The target is a DUF3227 domain-containing protein. The site is a mostly helical surface, with hydrophobic side chains flanked by polar ones and a short turn between helices.

Target sequence: MLGVNVGDLLRKASEALGPSIHDVLKFHLRKNLGEDPFLVVEKNPRRFLDALMLTAGSENAVVYLKLLCIQLNKMGININETEFINAFKERKPDKLKKALGLT

The binder is a 121-residue nanobody (VHH), starting from this sequence: DVQLVESGGGLVQAGGSLRLSCAASGFTGSTLFMYWGRQAPGKGREWVSDIFVEPGNKYYASSVKGRFTISRDNAKNTLYLQMNNLKPEDTALYYCVKVYVDEDMGLRDVWGQGTQVTVSS

Computed backbone of the complex, before any changes:
Amino acid sequence: MLGVNVGDLLRKASEALGPSIHDVLKFHLRKNLGEDPFLVVEKNPRRFLDALMLTAGSENAVVYLKLLCIQLNKMGININETEFINAFKERKPDKLKKALGLT
Amino acid sequence: DVQLVESGGGLVQAGGSLRLSCAASGFTGSTLFMYWGRQAPGKGREWVSDIFVEPGNKYYASSVKGRFTISRDNAKNTLYLQMNNLKPEDTALYYCVKVYVDEDMGLRDVWGQGTQVTVSS
Repeated sequence: MLGVNVGDLLRKASEALGPSIHDVLKFHLRKNLGEDPFLVVEKNPRRFLDALMLTAGSENAVVYLKLLCIQLNKMGININETEFINAFKERKPDKLKKALGLT
Repeated sequence: DVQLVESGGGLVQAGGSLRLSCAASGFTGSTLFMYWGRQAPGKGREWVSDIFVEPGNKYYASSVKGRFTISRDNAKNTLYLQMNNLKPEDTALYYCVKVYVDEDMGLRDVWGQGTQVTVSS
């Protein structure tokens, strides 16, 4: 786990959800953000969350983050769901890195 | 469990219109989004259009934008695809997909069997 960045972890978790949700959301988020959403989330989690809410709505955005949390826990990262979701409210990645155990 | 049945396909001449329906039954849980895909003979699957249940955002592949309209009737649990100005290259098996979360936060996708659309010149 050391040396793995936020964007790569979240990309892998999203891919594990399956191509229907991953490919559709990635396409629309990339169109909204003008760049790869998993590179955006690495730098500015709030920007990622805002684009996700614009695409899928606030309720579905939260559901997606919960699904990512479940996948990350299956990958052995032991995520606190509330801490993880709240970390996306920040414009800097510090809290998200802490939630993922990346310091 | 969720079952999807497509209808409304058929043979139509170029320039014509068809309206596809996708009836959903057995729903439990929360729908994230639904989409139409298509598969032409000898080709891979192509995403055509999707709709997110809330806020109702609709998206289209560039090849169908301006000609196709996706819509949903929440009361009937039915997804529609209005296809206008059909072209021979629109010939394909059209299928709908529902992506939803069950009561246990289990992500599910369910696929219909599809309805054939054939556009003759």

Numbering runs sequentially along each chain rather than by an antibody scheme. All structures and effects on binding described here come from computational prediction, not from bench measurements.

In the starting design, CDR1 touches target S20, I21, V24, N60 and V63. CDR2 covers target V24, L25, H28 and L54 to A56, with framework W47 against target F27 and H28. CDR3 reaches target L17, S20, I21, K66 and L67. Each design makes one swap in the running best binder.

Relative to the starting design, S30R in CDR1 makes the predicted interaction stronger. The serine has no steady contact, whereas the arginine forms a salt bridge with target E59 and a hydrogen bond to target N60. Its length and positive charge seem to suit this polar edge of the site, and R30 is carried forward.

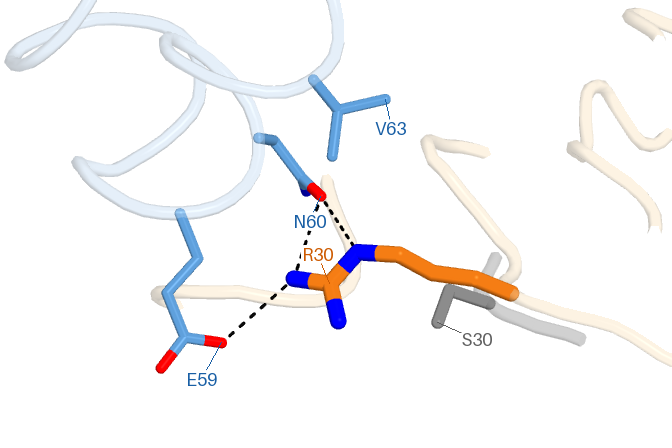
S30R beside target E59, N60 and V63, with the old side chain gray, the new one orange and target residues blue. In every panel, a dashed line is a polar contact in that particular model; a bond that most other predictions lack is treated as absent in the text.

For M105L in CDR3, the predicted change in binding is a decrease. Methionine lies across target K66, L67 and I70, while leucine keeps only I70, and binder L32 also loses target V63. The shorter, branched side chain probably cannot span this stretch of helix, so M105 stays.

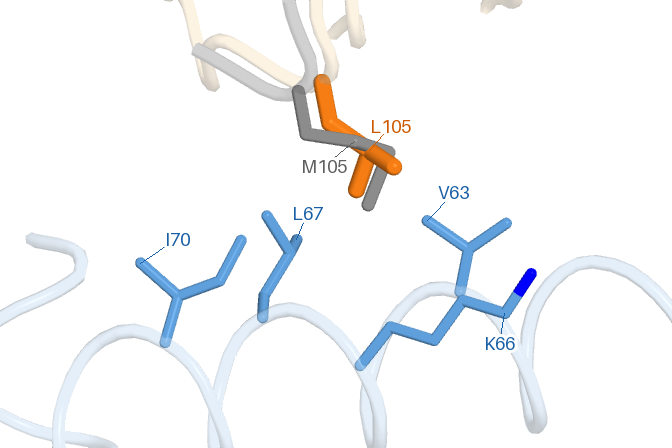
M105L with target V63, K66, L67 and I70.

Binding strength for the D50N variant, in CDR2, is computed to be lower than for the running best. Aspartate and asparagine both rest against target H28 and hydrogen-bond to it. The swap removes a charge, but the contacts themselves do not explain the drop.

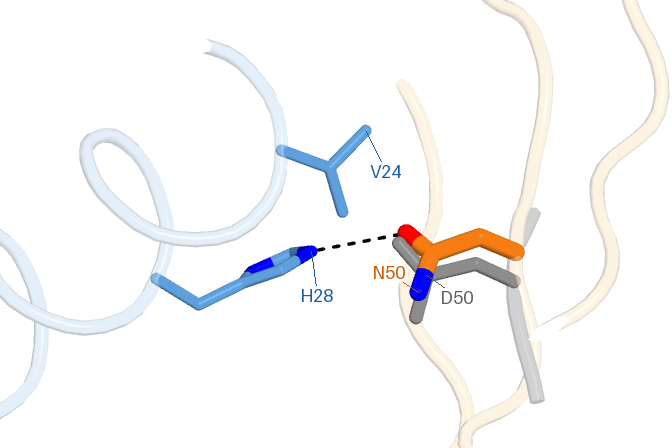
D50N with target V24 and H28.

If Y35H is introduced into CDR1, binding is expected to weaken. The tyrosine hydrogen-bonds to target S20, and the histidine finds no lasting partner. Histidine can make such bonds too, but it is likely too short to reach the serine from here.

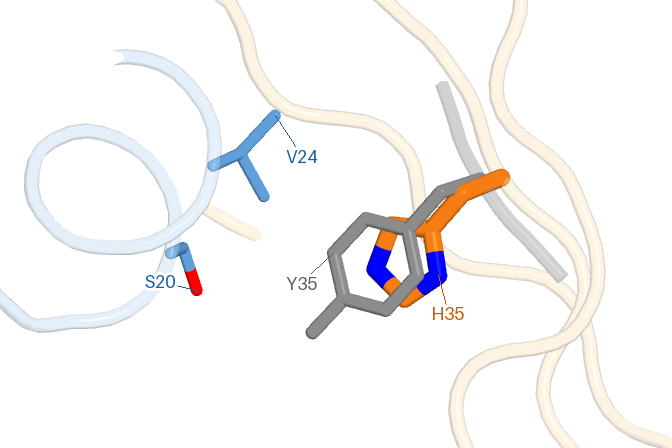
Y35H near target S20 and V24.

With R30N, the modelled interaction is undermined. The salt bridge to target E59 and the hydrogen bond to target N60 both disappear, and binder V101 loses touch with target V63. Asparagine sits idle just as serine does, which suggests that polarity without reach or charge is not enough at this CDR1 position.

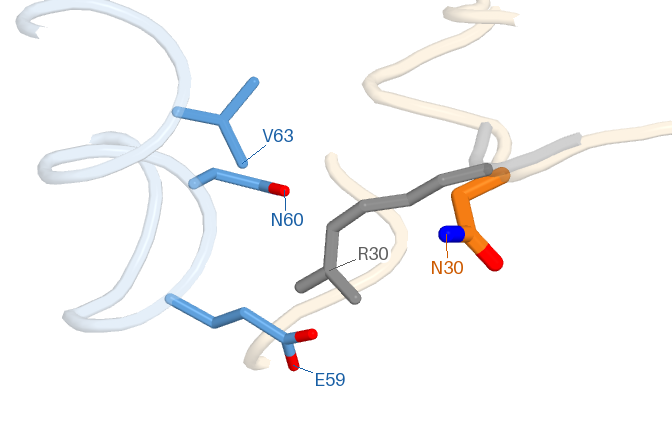
R30N near target E59, N60 and V63.

Relative to the running best, M105D makes the predicted interaction weaker. Where methionine leans on target K66, L67 and I70, aspartate only grazes the latter two. No salt bridge forms with the lysine, so the swap appears to trade useful nonpolar contact for a short, charged group beside a greasy patch.

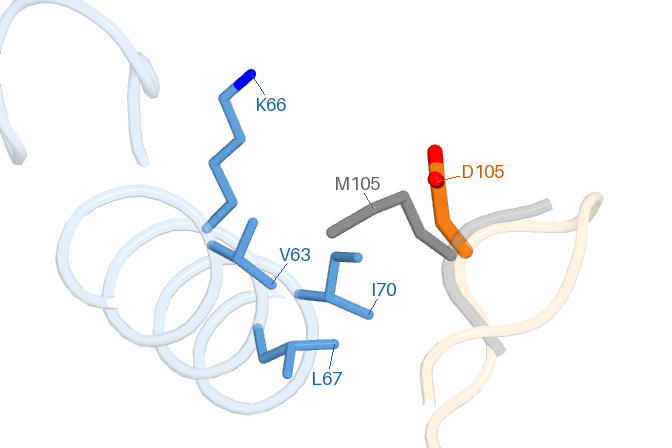
M105D alongside target V63, K66, L67 and I70.

For P55W in CDR2, the computed change in binding is an increase. Proline touches target G57, while tryptophan spreads over target M53, G57 and S58. New hydrogen bonds also appear, from the backbone of binder T31 to target N60 and from binder E54 to the backbone of target S58 and N60. Glycine leaves the target's turn open to a flat ring, and covering it may help seat the neighboring binder residues. W55 joins R30 in the running best.

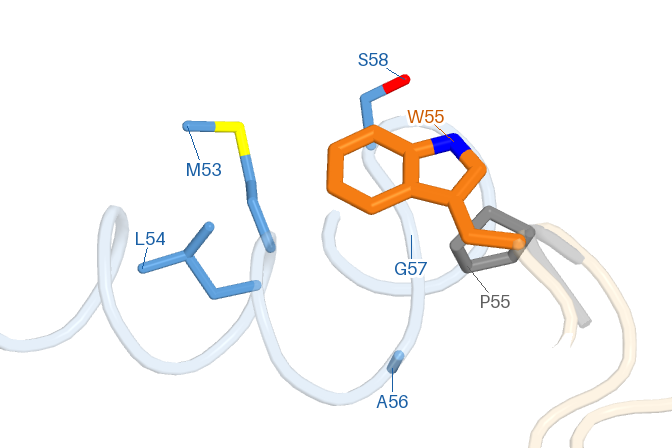
P55W with target M53, L54, A56, G57 and S58.

Predicted binding strength for the Y59H variant, in CDR2, is about level with the running best. Both rings sit against target H28, and the histidine adds a hydrogen bond to it. That bond may do little more than replace one with water, and Y59 is retained.

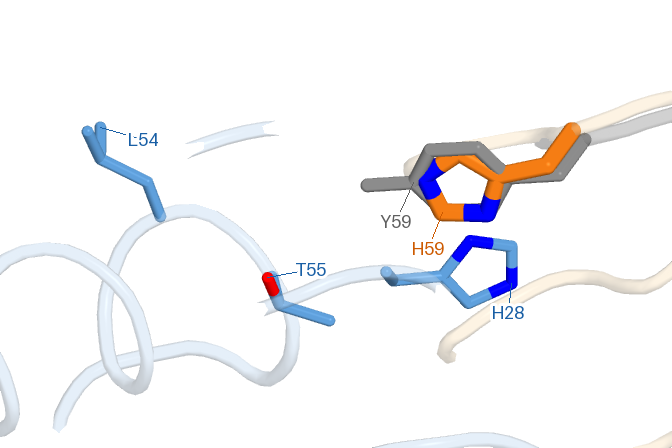
Y59H beside target H28, L54 and T55.

If D109R is introduced into CDR3, binding is expected to weaken sharply. Aspartate hydrogen-bonds to target S20, and arginine keeps a bond there while also pressing against the serine. The contacts do not account for so large a loss, though the reversed charge or added bulk could be responsible.

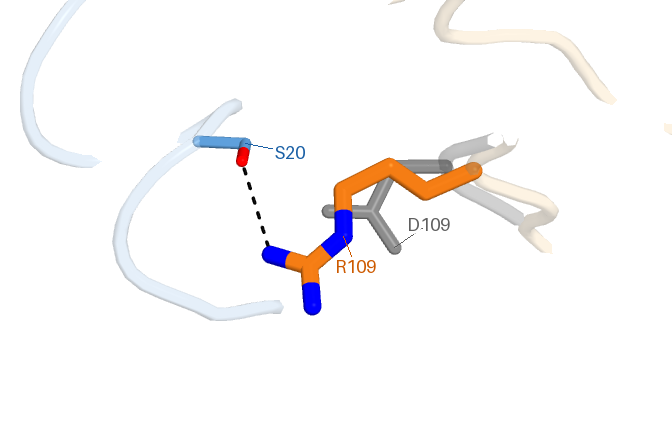
D109R next to target S20.

With M105F, the modelled interaction is essentially undisturbed. In the current running best, methionine touches target K66 and L67, and phenylalanine extends this to target V63 and I70. A large hydrophobic ring seems an acceptable substitute for the long chain, but the wider footprint brings no clear gain, so M105 stays.

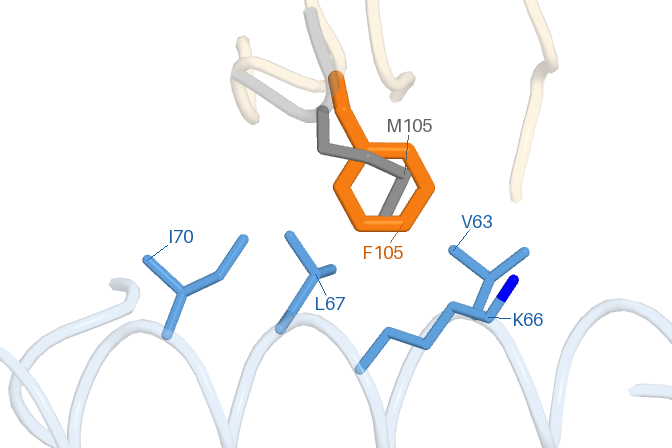
M105F and target residues V63, K66, L67 and I70.

Relative to the running best, V53H in CDR2 makes the predicted interaction neither stronger nor weaker. Valine only brushes target N60, and histidine has no consistent contact. The backbone hydrogen bond to target N60 simply moves from binder T31 to L32. This side chain seems to matter little to the interface, and the swap is not kept.

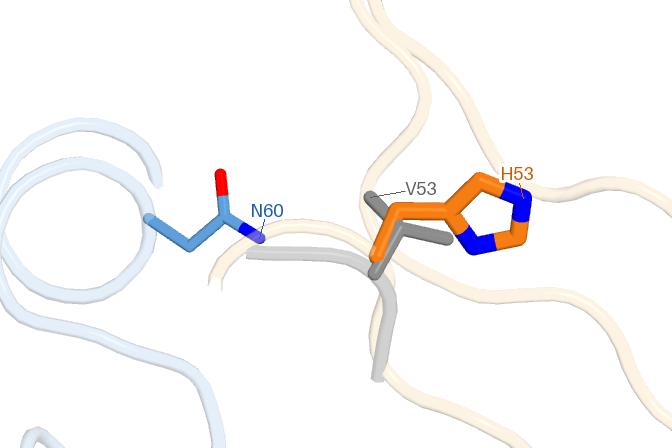
V53H near target N60.

For V101Y in CDR3, the predicted change in binding is a large decrease. Valine sits just within reach of target V63 and L67, and tyrosine makes fuller contact with both. However, the hydrogen bonds from binder T31 to target N60 and binder E54 to target S58 are lost, and binder M105 comes off target K66. The ring probably needs more room than there is and displaces its neighbors.

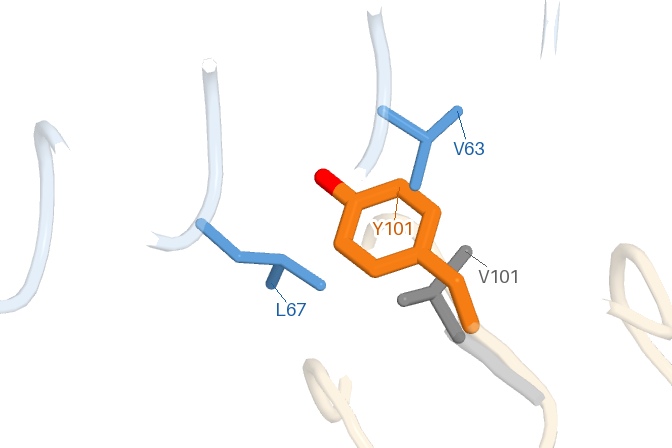
V101Y with target V63 and L67.

Binding strength for the F33I variant, in CDR1, is computed to be far lower than for the running best. Phenylalanine covers target I21 and V24, but isoleucine reaches only V24, and the bond from binder T31 to target N60 goes too. Binder V99 and D109 settle against target S20 without making up the difference. This patch appears to need the size and shape of the ring as well as its hydrophobicity.

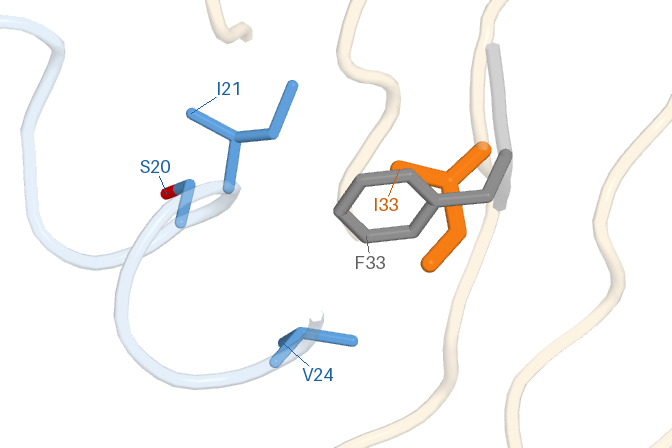
F33I beside target S20, I21 and V24.

If T31L is introduced into CDR1, binding is expected to weaken. With threonine, the backbone here hydrogen-bonds to target N60, whereas leucine leaves only a glancing contact. Since the bond belongs to the main chain, the side chain presumably acts indirectly, by influencing the shape of the loop.

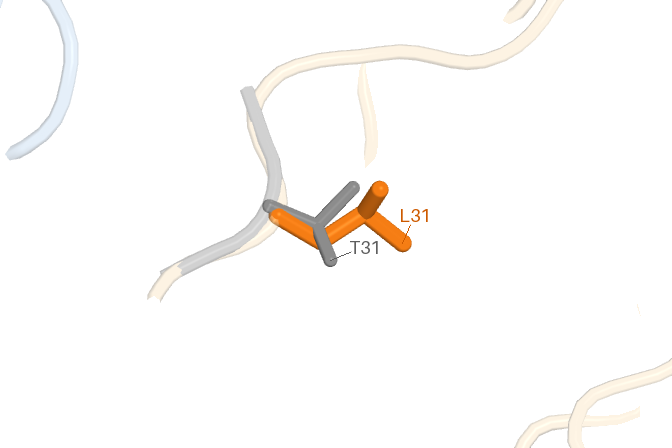
T31L, with no target residue close enough to draw.

With F33A, the modelled interaction is severely undermined. The ring that covers target I21 and V24 is cut back to a methyl group, and the binder can no longer be placed reliably on the target, so there are no new contacts to interpret. Taken with F33I, this points to F33 as an anchor.

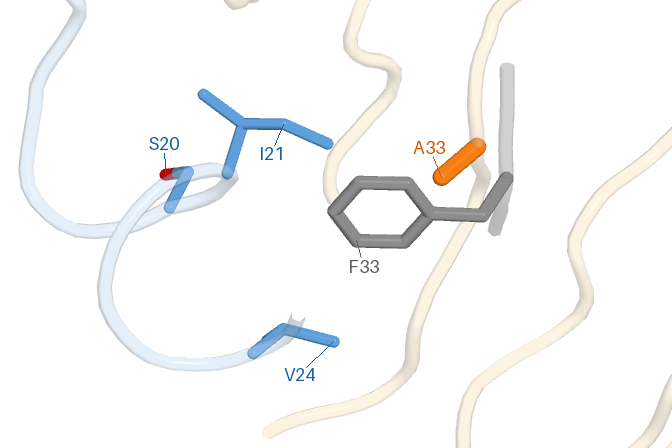
F33A with target S20, I21 and V24.

Relative to the running best, D50R leaves the predicted interaction about as strong. Arginine still hydrogen-bonds to target H28 and now lies against target V24. In exchange, binder Y35, W47 and F52 lose their contacts with target S20, H28 and V24, respectively. Gains and losses may cancel, and D50 stays. Because arginine is tolerated, the D50N result cannot be read as a simple need for negative charge.

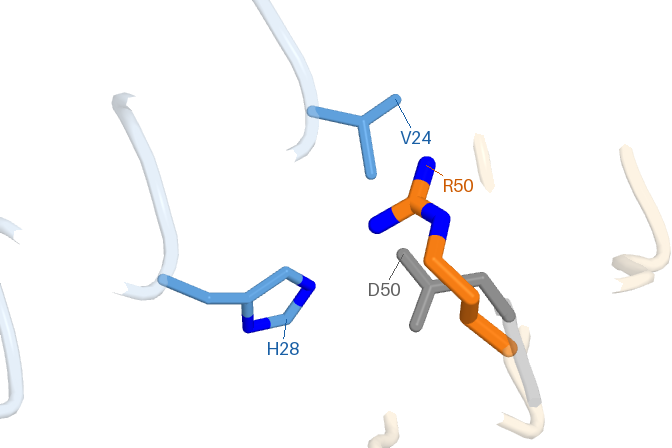
D50R alongside target V24 and H28.

For L32F in CDR1, the computed change in binding is a steep decrease. Leucine fits against target N60 and V63, and phenylalanine adds target I21, Y64 and L67. Nothing in those contacts explains the loss directly. One plausible reading is that the ring crowds the space between the helices, so that touching more residues reflects a poorer fit.

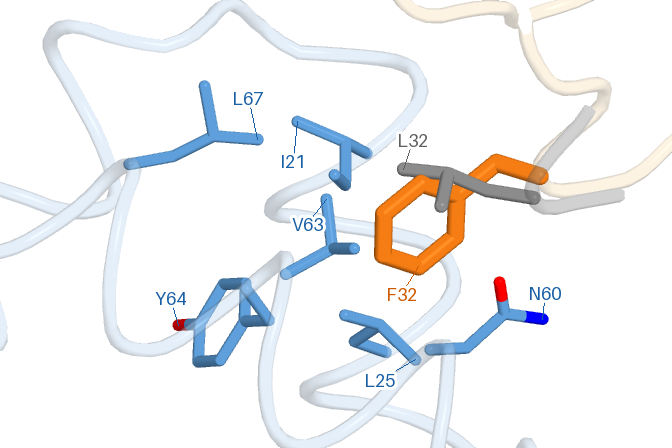
L32F among target I21, L25, N60, V63, Y64 and L67.

Predicted binding strength for the M105L variant, now with W55 present, is lower than for the running best. Leucine holds on to target K66 but trades target L67 for I70, and the bonds from binder T31 to target N60 and binder E54 to target S58 drop out. Leucine misses target L67 in both backgrounds, while methionine and phenylalanine reach it, so that contact may be the important one.

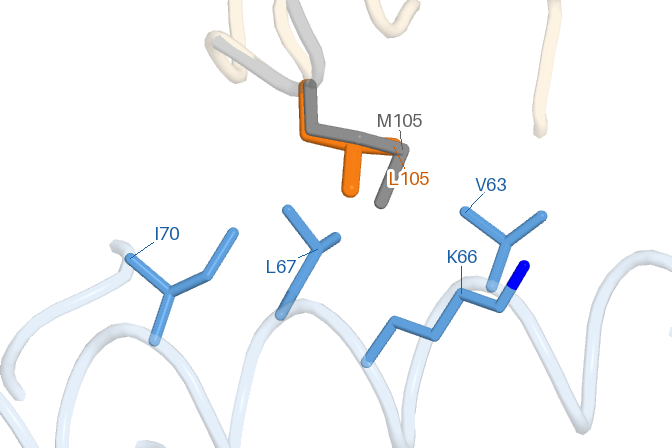
M105L beside target V63, K66, L67 and I70.

If G106T is introduced into CDR3, binding is expected to improve. Neither residue has a steady contact with the target, and the only other change is loss of the bond from binder E54 to target S58, so the contacts leave the gain unexplained. Threonine is less flexible than glycine and might steady the loop between binder M105 and L107. T106 is carried forward.

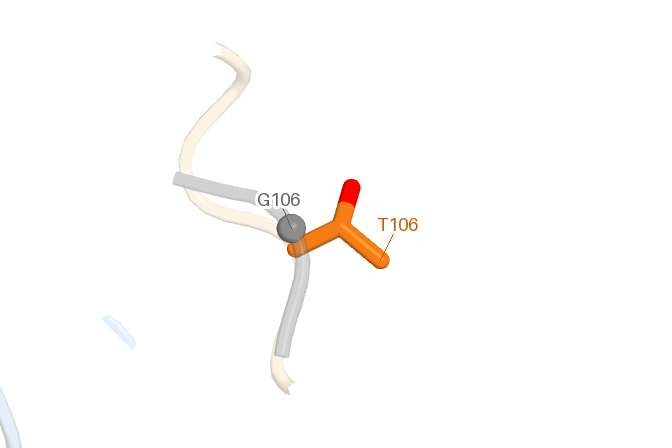
G106T, with no target residue near enough to be shown.

The best design overall is S30R+P55W+G106T. It is predicted to bind far better than the start, and its interface is modelled with confidence.

Final sequence: DVQLVESGGGLVQAGGSLRLSCAASGFTGRTLFMYWGRQAPGKGREWVSDIFVEWGNKYYASSVKGRFTISRDNAKNTLYLQMNNLKPEDTALYYCVKVYVDEDMTLRDVWGQGTQVTVSS

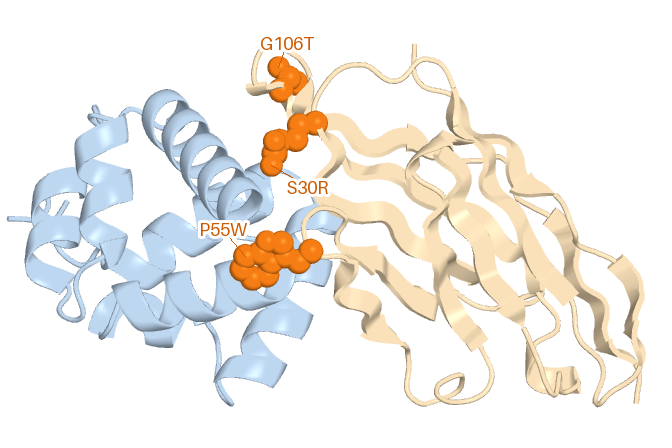
The whole final complex, with the target pale blue, the binder pale orange and the side chains of S30R+P55W+G106T as orange spheres.

For this target, the predictions favor a closely fitted hydrophobic center. That means the aromatic F33 over target I21 and V24, a leucine at binder position 32 against target N60 and V63, and methionine or phenylalanine at 105 to reach target L67. Binder W47, F52 and L107 also supply nonpolar contact, although no swap tests them.

Around that center, they favor a long, positive side chain at binder position 30 for target E59, and a broad ring at 55 over the turn at target G57. Binder Y35 and D109 are best kept as partners for target S20, and T31 for its backbone bond to target N60. Facing target H28, the binder has more latitude, with aspartate or arginine at 50 and tyrosine or histidine at 59. Threonine is preferred to glycine at 106 even without a direct contact.

The swaps to avoid most, by predicted binding, are those that shrink binder F33, put an aromatic ring at 32 or 101, or replace D109 with arginine. Asparagine at 30 or 50, leucine at 31, histidine at 35, and leucine or aspartate at 105 are also disfavored. Added bulk appears to pay off at the edge by the target's turn, and to be costly where binder L32 and V101 already meet the helix.